# Editing a nanobody against Escherichia coli RcsB

The surface covered by this nanobody spans helices, short pieces of strand and connecting loops on RcsB, a transcriptional regulatory protein of Escherichia coli. It is largely polar, mixing exposed backbone with charged side chains and a few aromatic rings.

Target sequence: MNNMNVIIADDHPIVLFGIRKSLEQIEWVNVVGEFEDSTALINNLPKLDAHVLITDLSMPGDKYGDGITLIKYIKRHFPSLSIIVLTMNNNPAILSAVLDLDIEGIVLKQGAPTDLPKALAALQKGKKFTPESVSRLLEKISAGGYGDKRLSPKESEVLRLFAEGFLVTEIAKKLNRSIKTISSQKKSAMMKLGVENDIALLNYLSSVTLSPADKD

Starting nanobody sequence: QVQLQESGGGLVQPGGSLRLSCAASGFTFSYYSMSWVRQAPGEGREWVSYISAHSGSAYYARSVKGRFTIARDNVKNTLYLLMDSLKSDDTAVYYCARVKKFNPFNPQYDHWGQGTQVTVSS

The two are predicted to dock like this:
């Protein structure tokens, strides 16, 4: 009998346990490894006959990092490995950035007991998986002009300084603009990126700026 | 450019043996799982054997298990199929194929060689 060998990576043991419980009911699925950090994950991948990696974007690992950087590394060195991203994050900019990595699936953790079996069944048939809620969110943003919109030079400048840790008041002084102008430019950039608040914005910026291999 | 070139086919008598080779170039061979797939005249493609990129684990179709051995040499970038106890049913063109995404239920291949003919004739 053929089995689909699955690896689970998440730095929260309760999530690993919940994923395992969800998958143990599927007779053609075999969990062959569980990892809480990216260094252990990468060092063990060559020793396992894994077909699918279910991974969170955030976990410890000094050597290989996490997030988009880790996924790019895995795709380069393990190109036949299918990747399902499991995330709590419903930030449209992060979800869109993850989907642009050409991975095999995305699953929100709150929907995981229902959606992980569906994702694995889709992969069994050679198809990708995205939950309907994520698909509708991304379609709505694409139709409404959010997301993949080009930032103006002034907006990019504000976001760069915000990502470096400067407060809006400090950015205003540095750029010789009013606080109201900086806030408006930040808000306009957030609308173009499809993010709703500062936490979501920082998560997005952290995810895209942690790709040192993409320094060209 | 990805290239796969099979060789080692030929005419053999039943019970005979052959070694097929597949020379790979244009990609990092050791990162990819590889398969042998065969096509008999008038028939569809039939999966024969698979070897894992990293662990070197080998898998076989029921029709060839115990008679065929798949192997790889990651230094020479070469895939092998050692075929023993050949039968007339083994007559086919044998293709080397690179696995795009590993899926034991629905294998997907993104590059194929030109094939090498194996004929088992009494």
């Amino acid at each position: 009998m053929n089995n689909m060998n699955v690896i689970i990576a998440d730095d929260h043991p309760i999530v690993l346990f919940g994923i395992r419980k969800s998958l143990e009911q599927i007779e053609w699925v075999n969990v062959v490894g569980e990892f809480e950090d990216s260094t252990a994950l990468i060092n063990n991948l060559p020793k396992l006959d894994a077909h699918v990696l279910i991974t969170d974007l955030s976990m410890p690992g000094d050597k290989y990092g996490d997030g988009i950087t880790l996924i790019k590394y895995i795709k380069r060195h393990f190109p036949s490995l299918s990747i399902i991203v499991l995330t709590m994050n419903n930030n449209p900019a992060i979800l869109s950035a993850v989907l642009d990595l050409d991975i095999e699936g995305i699953v929100l953790k709150q929907g995981a007991p229902t959606d992980l079996p569906k994702a694995l069944a889709a992969l069994q048939k050679g198809k990708k998986f995205t939950p309907e809620s994520v698909s509708r969110l991304l379609e709505k943003i694409s139709a409404g002009g959010y997301g993949d919109k080009r930032l103006s030079p002034k907006e990019s400048e504000v976001l760069r300084l915000f990502a470096e840790g400067f407060l809006v008041t400090e950015i205003a002084k540095k750029l010789n603009r009013s606080i109201k102008t900086i806030s408006s430019q930040k808000k306009s950039a957030m609308m173009k990126l499809g993010v709703e608040n500062d936490i979501a914005l920082l998560n997005y910026l952290s995810s895209v700026t942690l790709s040192p291999a993409d320094k060209d | 450019q990805v290239q796969l070139q099979e060789s080692g086919g030929g005419l053999v008598q039943p019970g005979g043996s052959l070694r097929l080779s597949c020379a790979a170039s244009g990609f990092t061979f050791s990162y990819y799982s590889m398969s042998w797939v065969r096509q008999a005249p008038g028939e569809g493609r039939e999966w024969v054997s698979y070897i894992s990129a990293h662990s070197g684990s080998a898998y076989y179709a029921r029709s060839v298990k115990g008679r065929f051995t798949i192997a790889r040499d990651n230094v020479k970038n070469t895939l092998y199929l050692l075929m023993d106890s050949l039968k007339s049913d083994d007559t086919a063109v044998y293709y080397c194929a690179r696995v795009k995404k590993f899926n034991p239920f629905n294998p997907q291949y993104d590059h194929w060689g030109q094939g090498t003919q194996v004929t088992v004739s009494s």

Residues are numbered sequentially along each chain, not by an antibody convention. Of the nanobody's three binding loops, CDR1 lies against target His77 and Pro79, CDR2 faces target Pro46, Asp49 and Phe78, and CDR3 reaches from target Ser80 to the target's N-terminus and its Leu123 to Gly126 stretch.

All structures and outcomes here are computed from models of the interface, not measured. Each mutant is made from, and compared with, the best design so far, called the current lead.

1. Versus the current lead, the S55N mutant is predicted to be about an equally good binder. In CDR2, Ser55 hydrogen-bonds to target Asp49, whereas the longer asparagine only grazes target Pro46 through Asp49. That bond seems dispensable, perhaps because other CDR2 residues also engage the carboxylate. The starting design remains the current lead.

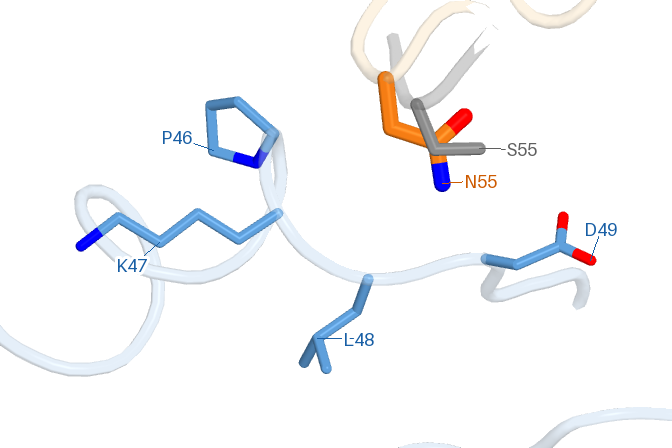
S55N is shown beside target Pro46, Lys47, Leu48 and Asp49, with the old side chain gray, the new one orange and target residues blue. Here and below, any dashes link polar atoms that lie close in one sampled model; only those that persist from model to model count as bonds in the text.

2. The modelled interaction of the Y31R mutant keeps roughly the strength of the current lead. In CDR1, Tyr31 rests on target His77 and Pro79. Arginine gives up the proline but stays against the histidine and hydrogen-bonds to it, apparently an even trade. The edit is not kept.

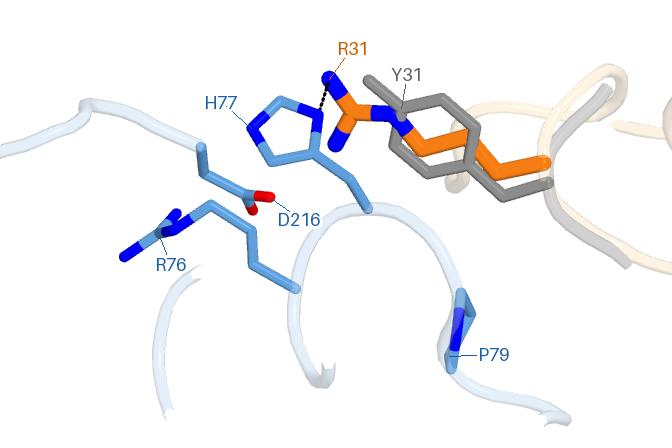
Y31R is shown with target Arg76, His77, Pro79 and Asp216.

3. N106V is predicted to improve binding slightly. In CDR3, Asn106 lies against target Lys125 and hydrogen-bonds to its backbone; valine retains only the packing. Elsewhere, binder Tyr31 gains contact with target Arg76, while binder Gln108 loses its bond to target Gly126. A nonpolar group may suit the lysine's hydrocarbon stem, although the contacts do not settle the cause. This mutant becomes the current lead.

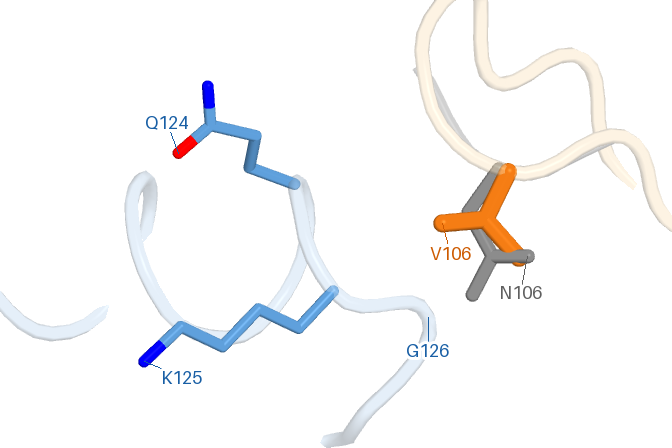
N106V is shown with target Gln124, Lys125 and Gly126.

4. Against the current lead, the P104Y mutant is expected to be a far weaker binder. Pro104 in CDR3 sits on target His51, but with tyrosine the nanobody cannot be placed reliably. Proline is compact and restricts the backbone, so the edit may both crowd the site and loosen the loop. Proline stays.

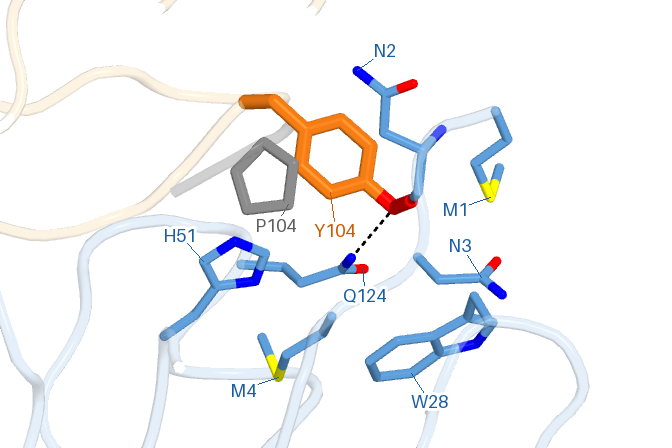
P104Y is shown with target Met1 to Met4, Trp28, His51 and Gln124.

5. The computed interaction of the K101R mutant loses much strength against the current lead. Lys101 in CDR3 forms a salt bridge with target Glu104 and hydrogen-bonds to the backbone of target Pro79 and Leu81, despite the like charge of target Lys75 nearby. Arginine preserves the charge yet yields no dependable model of the complex, suggesting that the shape of the charged group matters too. The edit is dropped.

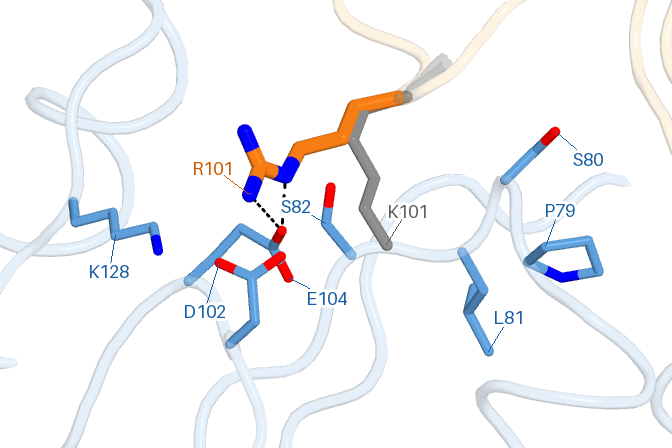
K101R is shown with target Pro79 to Ser82, Asp102, Glu104 and Lys128.

6. H54Y appears to have little effect on predicted binding. His54 in CDR2 touches target Pro46 and Phe78, while tyrosine touches only the latter, and binder Ser55 loses its hydrogen bond to target Asp49. Either ring seems an adequate partner for the phenylalanine. The current lead is unchanged.

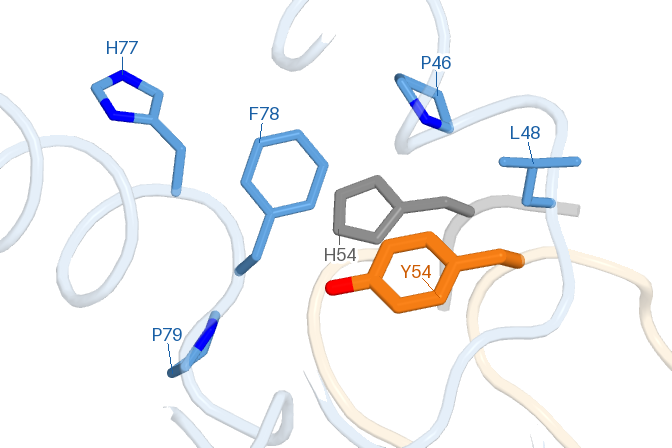
H54Y is shown with target Pro46, Leu48 and His77 to Pro79.

7. Compared with the current lead, the S55D mutant is predicted to be a much weaker binder. The binder's Ser55 hydroxyl bonds to target Asp49, and with aspartate the nanobody's position becomes uncertain. Since the similarly sized but neutral asparagine is tolerated, repulsion between two carboxylates is the likely cause. Serine is retained.

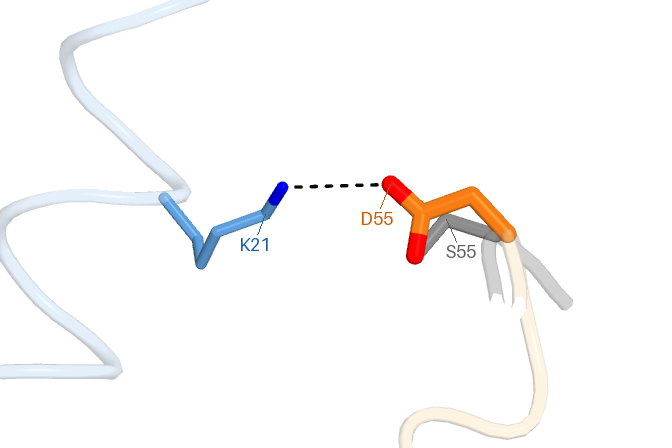
S55D is shown with target Lys21, the old binder superimposed on the new pose.

8. The S57H mutant roughly matches the current lead in modelled interaction strength. Ser57 in CDR2 also hydrogen-bonds to target Asp49. Histidine preserves that bond and adds packing against the same residue, but binder Tyr31 loses contacts with target Arg76 and His77, which may cancel any gain. The edit is not carried forward.

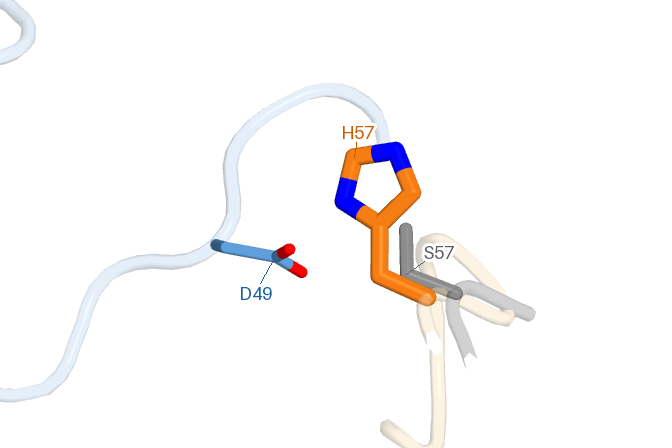
S57H is shown with target Asp49.

9. N103M is predicted to impair binding severely. Asn103 in CDR3 hydrogen-bonds to the backbone of target Leu123 and Gln124, near the end of a helix. The methionine side chain cannot donate such bonds, which may be why no convincing bound arrangement emerges. Asparagine stays.

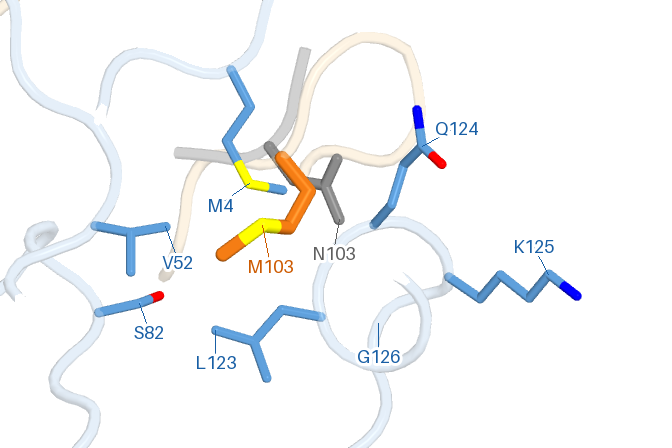
N103M is shown with target Met4, Val52, Ser82 and Leu123 to Gly126.

10. Versus the current lead, which now carries Val106, the Y31R mutant is predicted to be the weaker binder. Here binder Tyr31 contacts target Arg76, His77 and Pro79 and already hydrogen-bonds to the histidine. Arginine keeps the packing, loses the bond and brings its positive charge close to target Arg76. The contrast with mutant 2 suggests that an edit's cost depends on what the old residue does in that background. The edit is rejected.

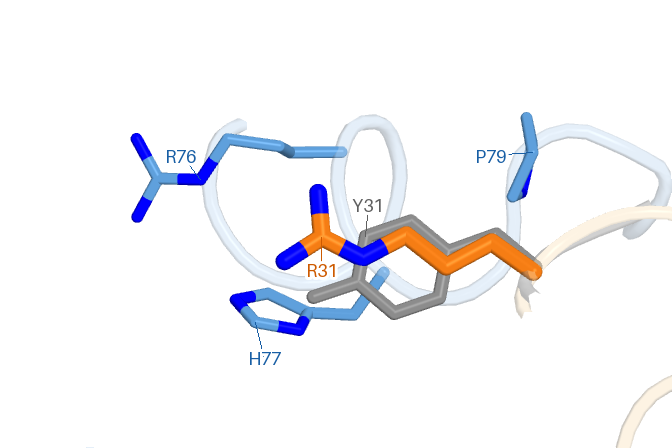
Y31R is shown with target Arg76, His77 and Pro79.

11. The modelled interaction of the F105I mutant falls far below the current lead in strength. Phe105 in CDR3 nestles among target Asn2, Asn3, Met4, Trp28 and Gln124. Isoleucine, though also hydrophobic, leaves the complex poorly defined, probably because a smaller, branched side chain cannot span this patch as a flat ring does. Phenylalanine is retained.

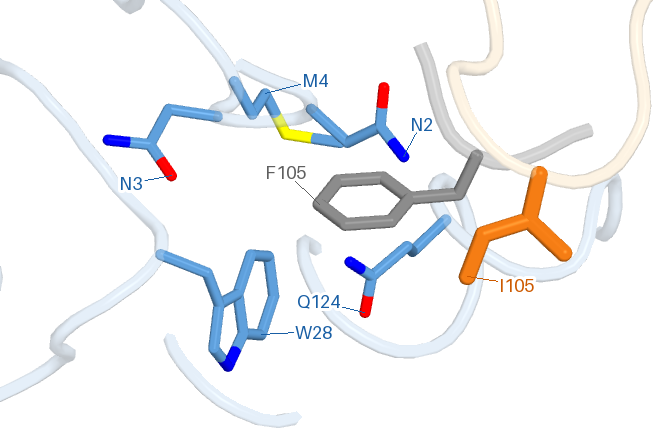
F105I is shown with target Asn2, Asn3, Met4, Trp28 and Gln124.

12. K101S is expected to impair binding greatly. Binder Lys101 reaches both target Glu104 and the backbone around target Pro79, whereas the serine mutant has no trustworthy placement. A short, uncharged side chain presumably cannot supply either interaction. The current lead stands.

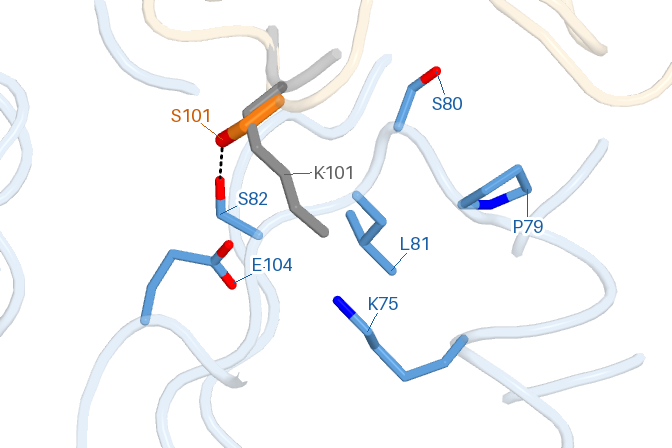
K101S is shown with target Lys75, Pro79 to Ser82 and Glu104.

13. Against the current lead, the F102T mutant is predicted to be the stronger binder. Phe102 in CDR3 leans on target His51 and pairs backbone to backbone with target Ser80. Threonine preserves both contacts, and its hydroxyl adds a hydrogen bond to that serine's backbone. Binder Ser55 also gains a backbone bond to target Pro46. A small polar group seems to use this site better than a large ring. This mutant becomes the current lead, carrying N106V and F102T.

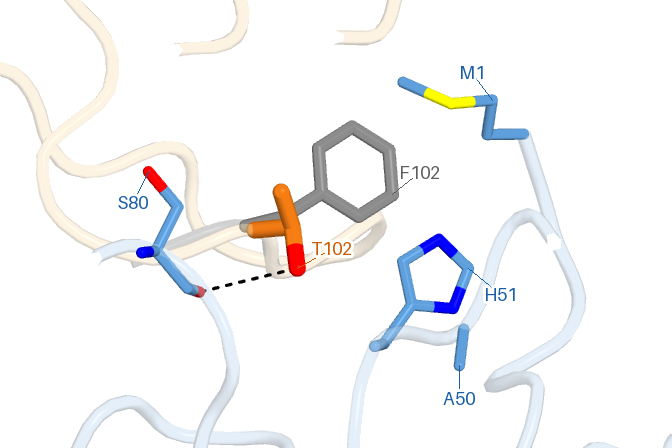
F102T is shown with target Met1, Ala50, His51 and Ser80.

14. The computed interaction of the K101R mutant, now with Thr102 beside the edit, loses strength against the current lead. This time arginine can be placed, forming salt bridges with target Asp102 and Glu104. However, lysine's bond to the backbone of target Leu81 disappears, as does the bond from the backbone of binder Lys100 to target Ser80. The extra salt bridge apparently fails to repay a poorer backbone fit. Lysine stays.

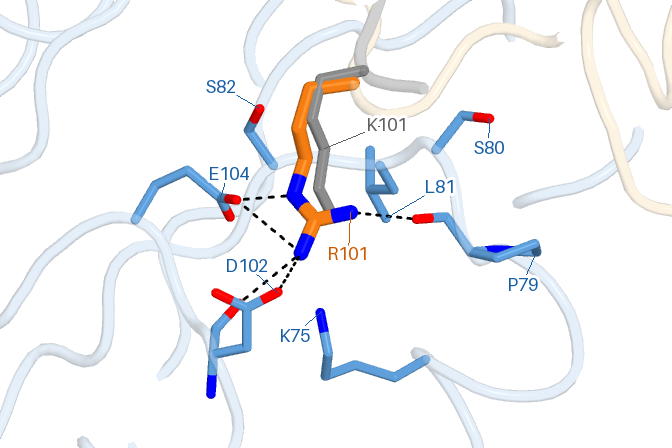
K101R is shown with target Lys75, Pro79 to Ser82, Asp102 and Glu104.

15. Y50L appears to improve predicted binding slightly. Neither tyrosine nor leucine at this CDR2 position touches the target consistently, and the only contact change is that binder Thr102 leaves target His51. The contacts do not explain the gain. The edit joins N106V and F102T in the current lead.

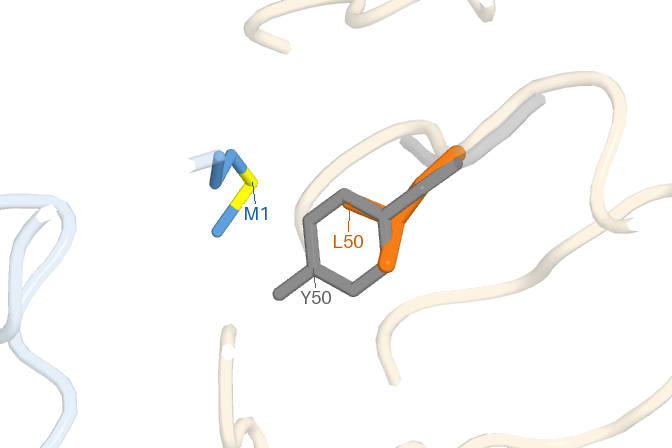
Y50L is shown with target Met1.

16. Versus the current lead, the K101T mutant is expected to be a far weaker binder. The salt bridge and backbone bonds of binder Lys101 give way to a complex with no settled arrangement. Like serine, threonine probably lacks the necessary reach and charge. The edit is discarded.

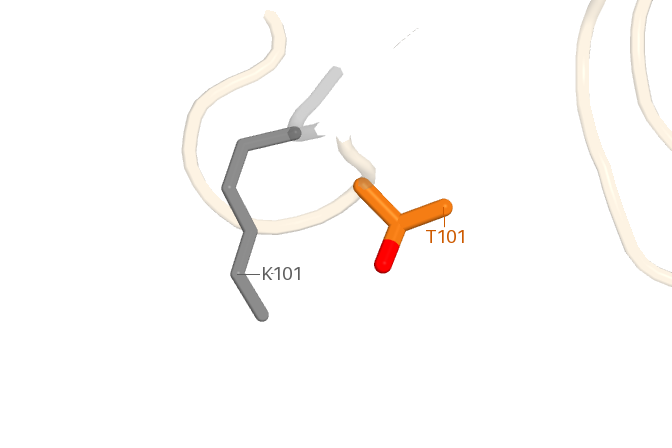
K101T is shown with the old binder superimposed on the new pose and no target residue near enough to draw.

17. The predicted interaction of the N103L mutant loses a great deal of strength against the current lead. Binder Asn103 hydrogen-bonds to the backbone of target Leu123; leucine instead presses against target Met4, His51 and Leu123. CDR2 also loses hydrogen bonds to target Pro46, Asp49 and His77. Together with the methionine mutant, this suggests that nonpolar contact cannot replace the amide's bonding. The edit is not kept.

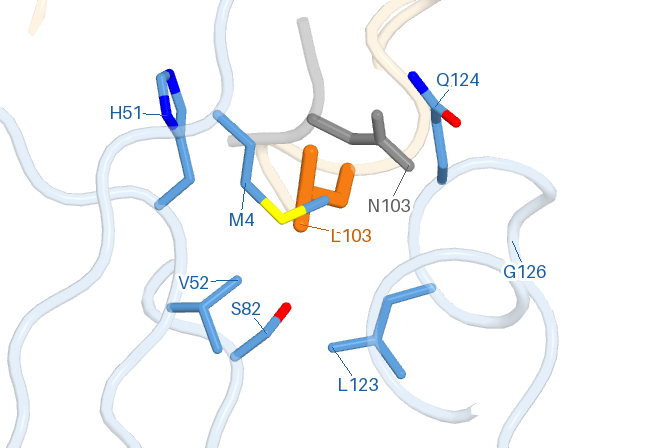
N103L is shown with target Met4, His51, Val52, Ser82, Leu123, Gln124 and Gly126.

The best design overall carries Y50L, F102T and N106V. It is predicted to bind far better than the starting nanobody, with moderate confidence in the modelled interface.

Final nanobody sequence: QVQLQESGGGLVQPGGSLRLSCAASGFTFSYYSMSWVRQAPGEGREWVSLISAHSGSAYYARSVKGRFTIARDNVKNTLYLLMDSLKSDDTAVYYCARVKKTNPFVPQYDHWGQGTQVTVSS

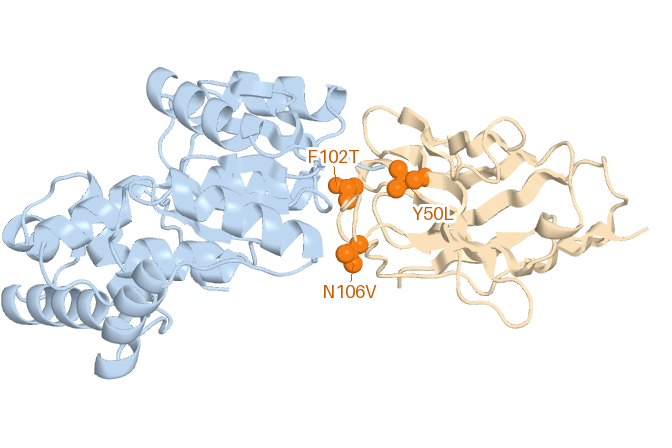
The final complex is shown with the target pale blue, the binder pale orange and the side chains that differ from the start as orange spheres.

Against this surface, the predictions favor a CDR3 that satisfies exposed target backbone. The binder positions that appear to carry the interface are Lys101, with the reach and charge to join target Glu104 and nearby backbone; Asn103, with an amide for the backbone of target Leu123; compact Pro104 against target His51; and aromatic Phe105 beside target Met4 and Trp28. A small hydroxyl-bearing threonine is preferred to phenylalanine at binder position 102, with slighter benefits from valine at 106 and leucine at 50.

CDR2 is more permissive, accepting another ring at position 54 and other neutral polar side chains facing target Asp49. The predictions disfavor an acid at binder position 55, arginine at 31 when it lies close to target Arg76, either arginine or a short side chain at 101, nonpolar residues at 103, a bulky ring at 104 and loss of the ring at 105.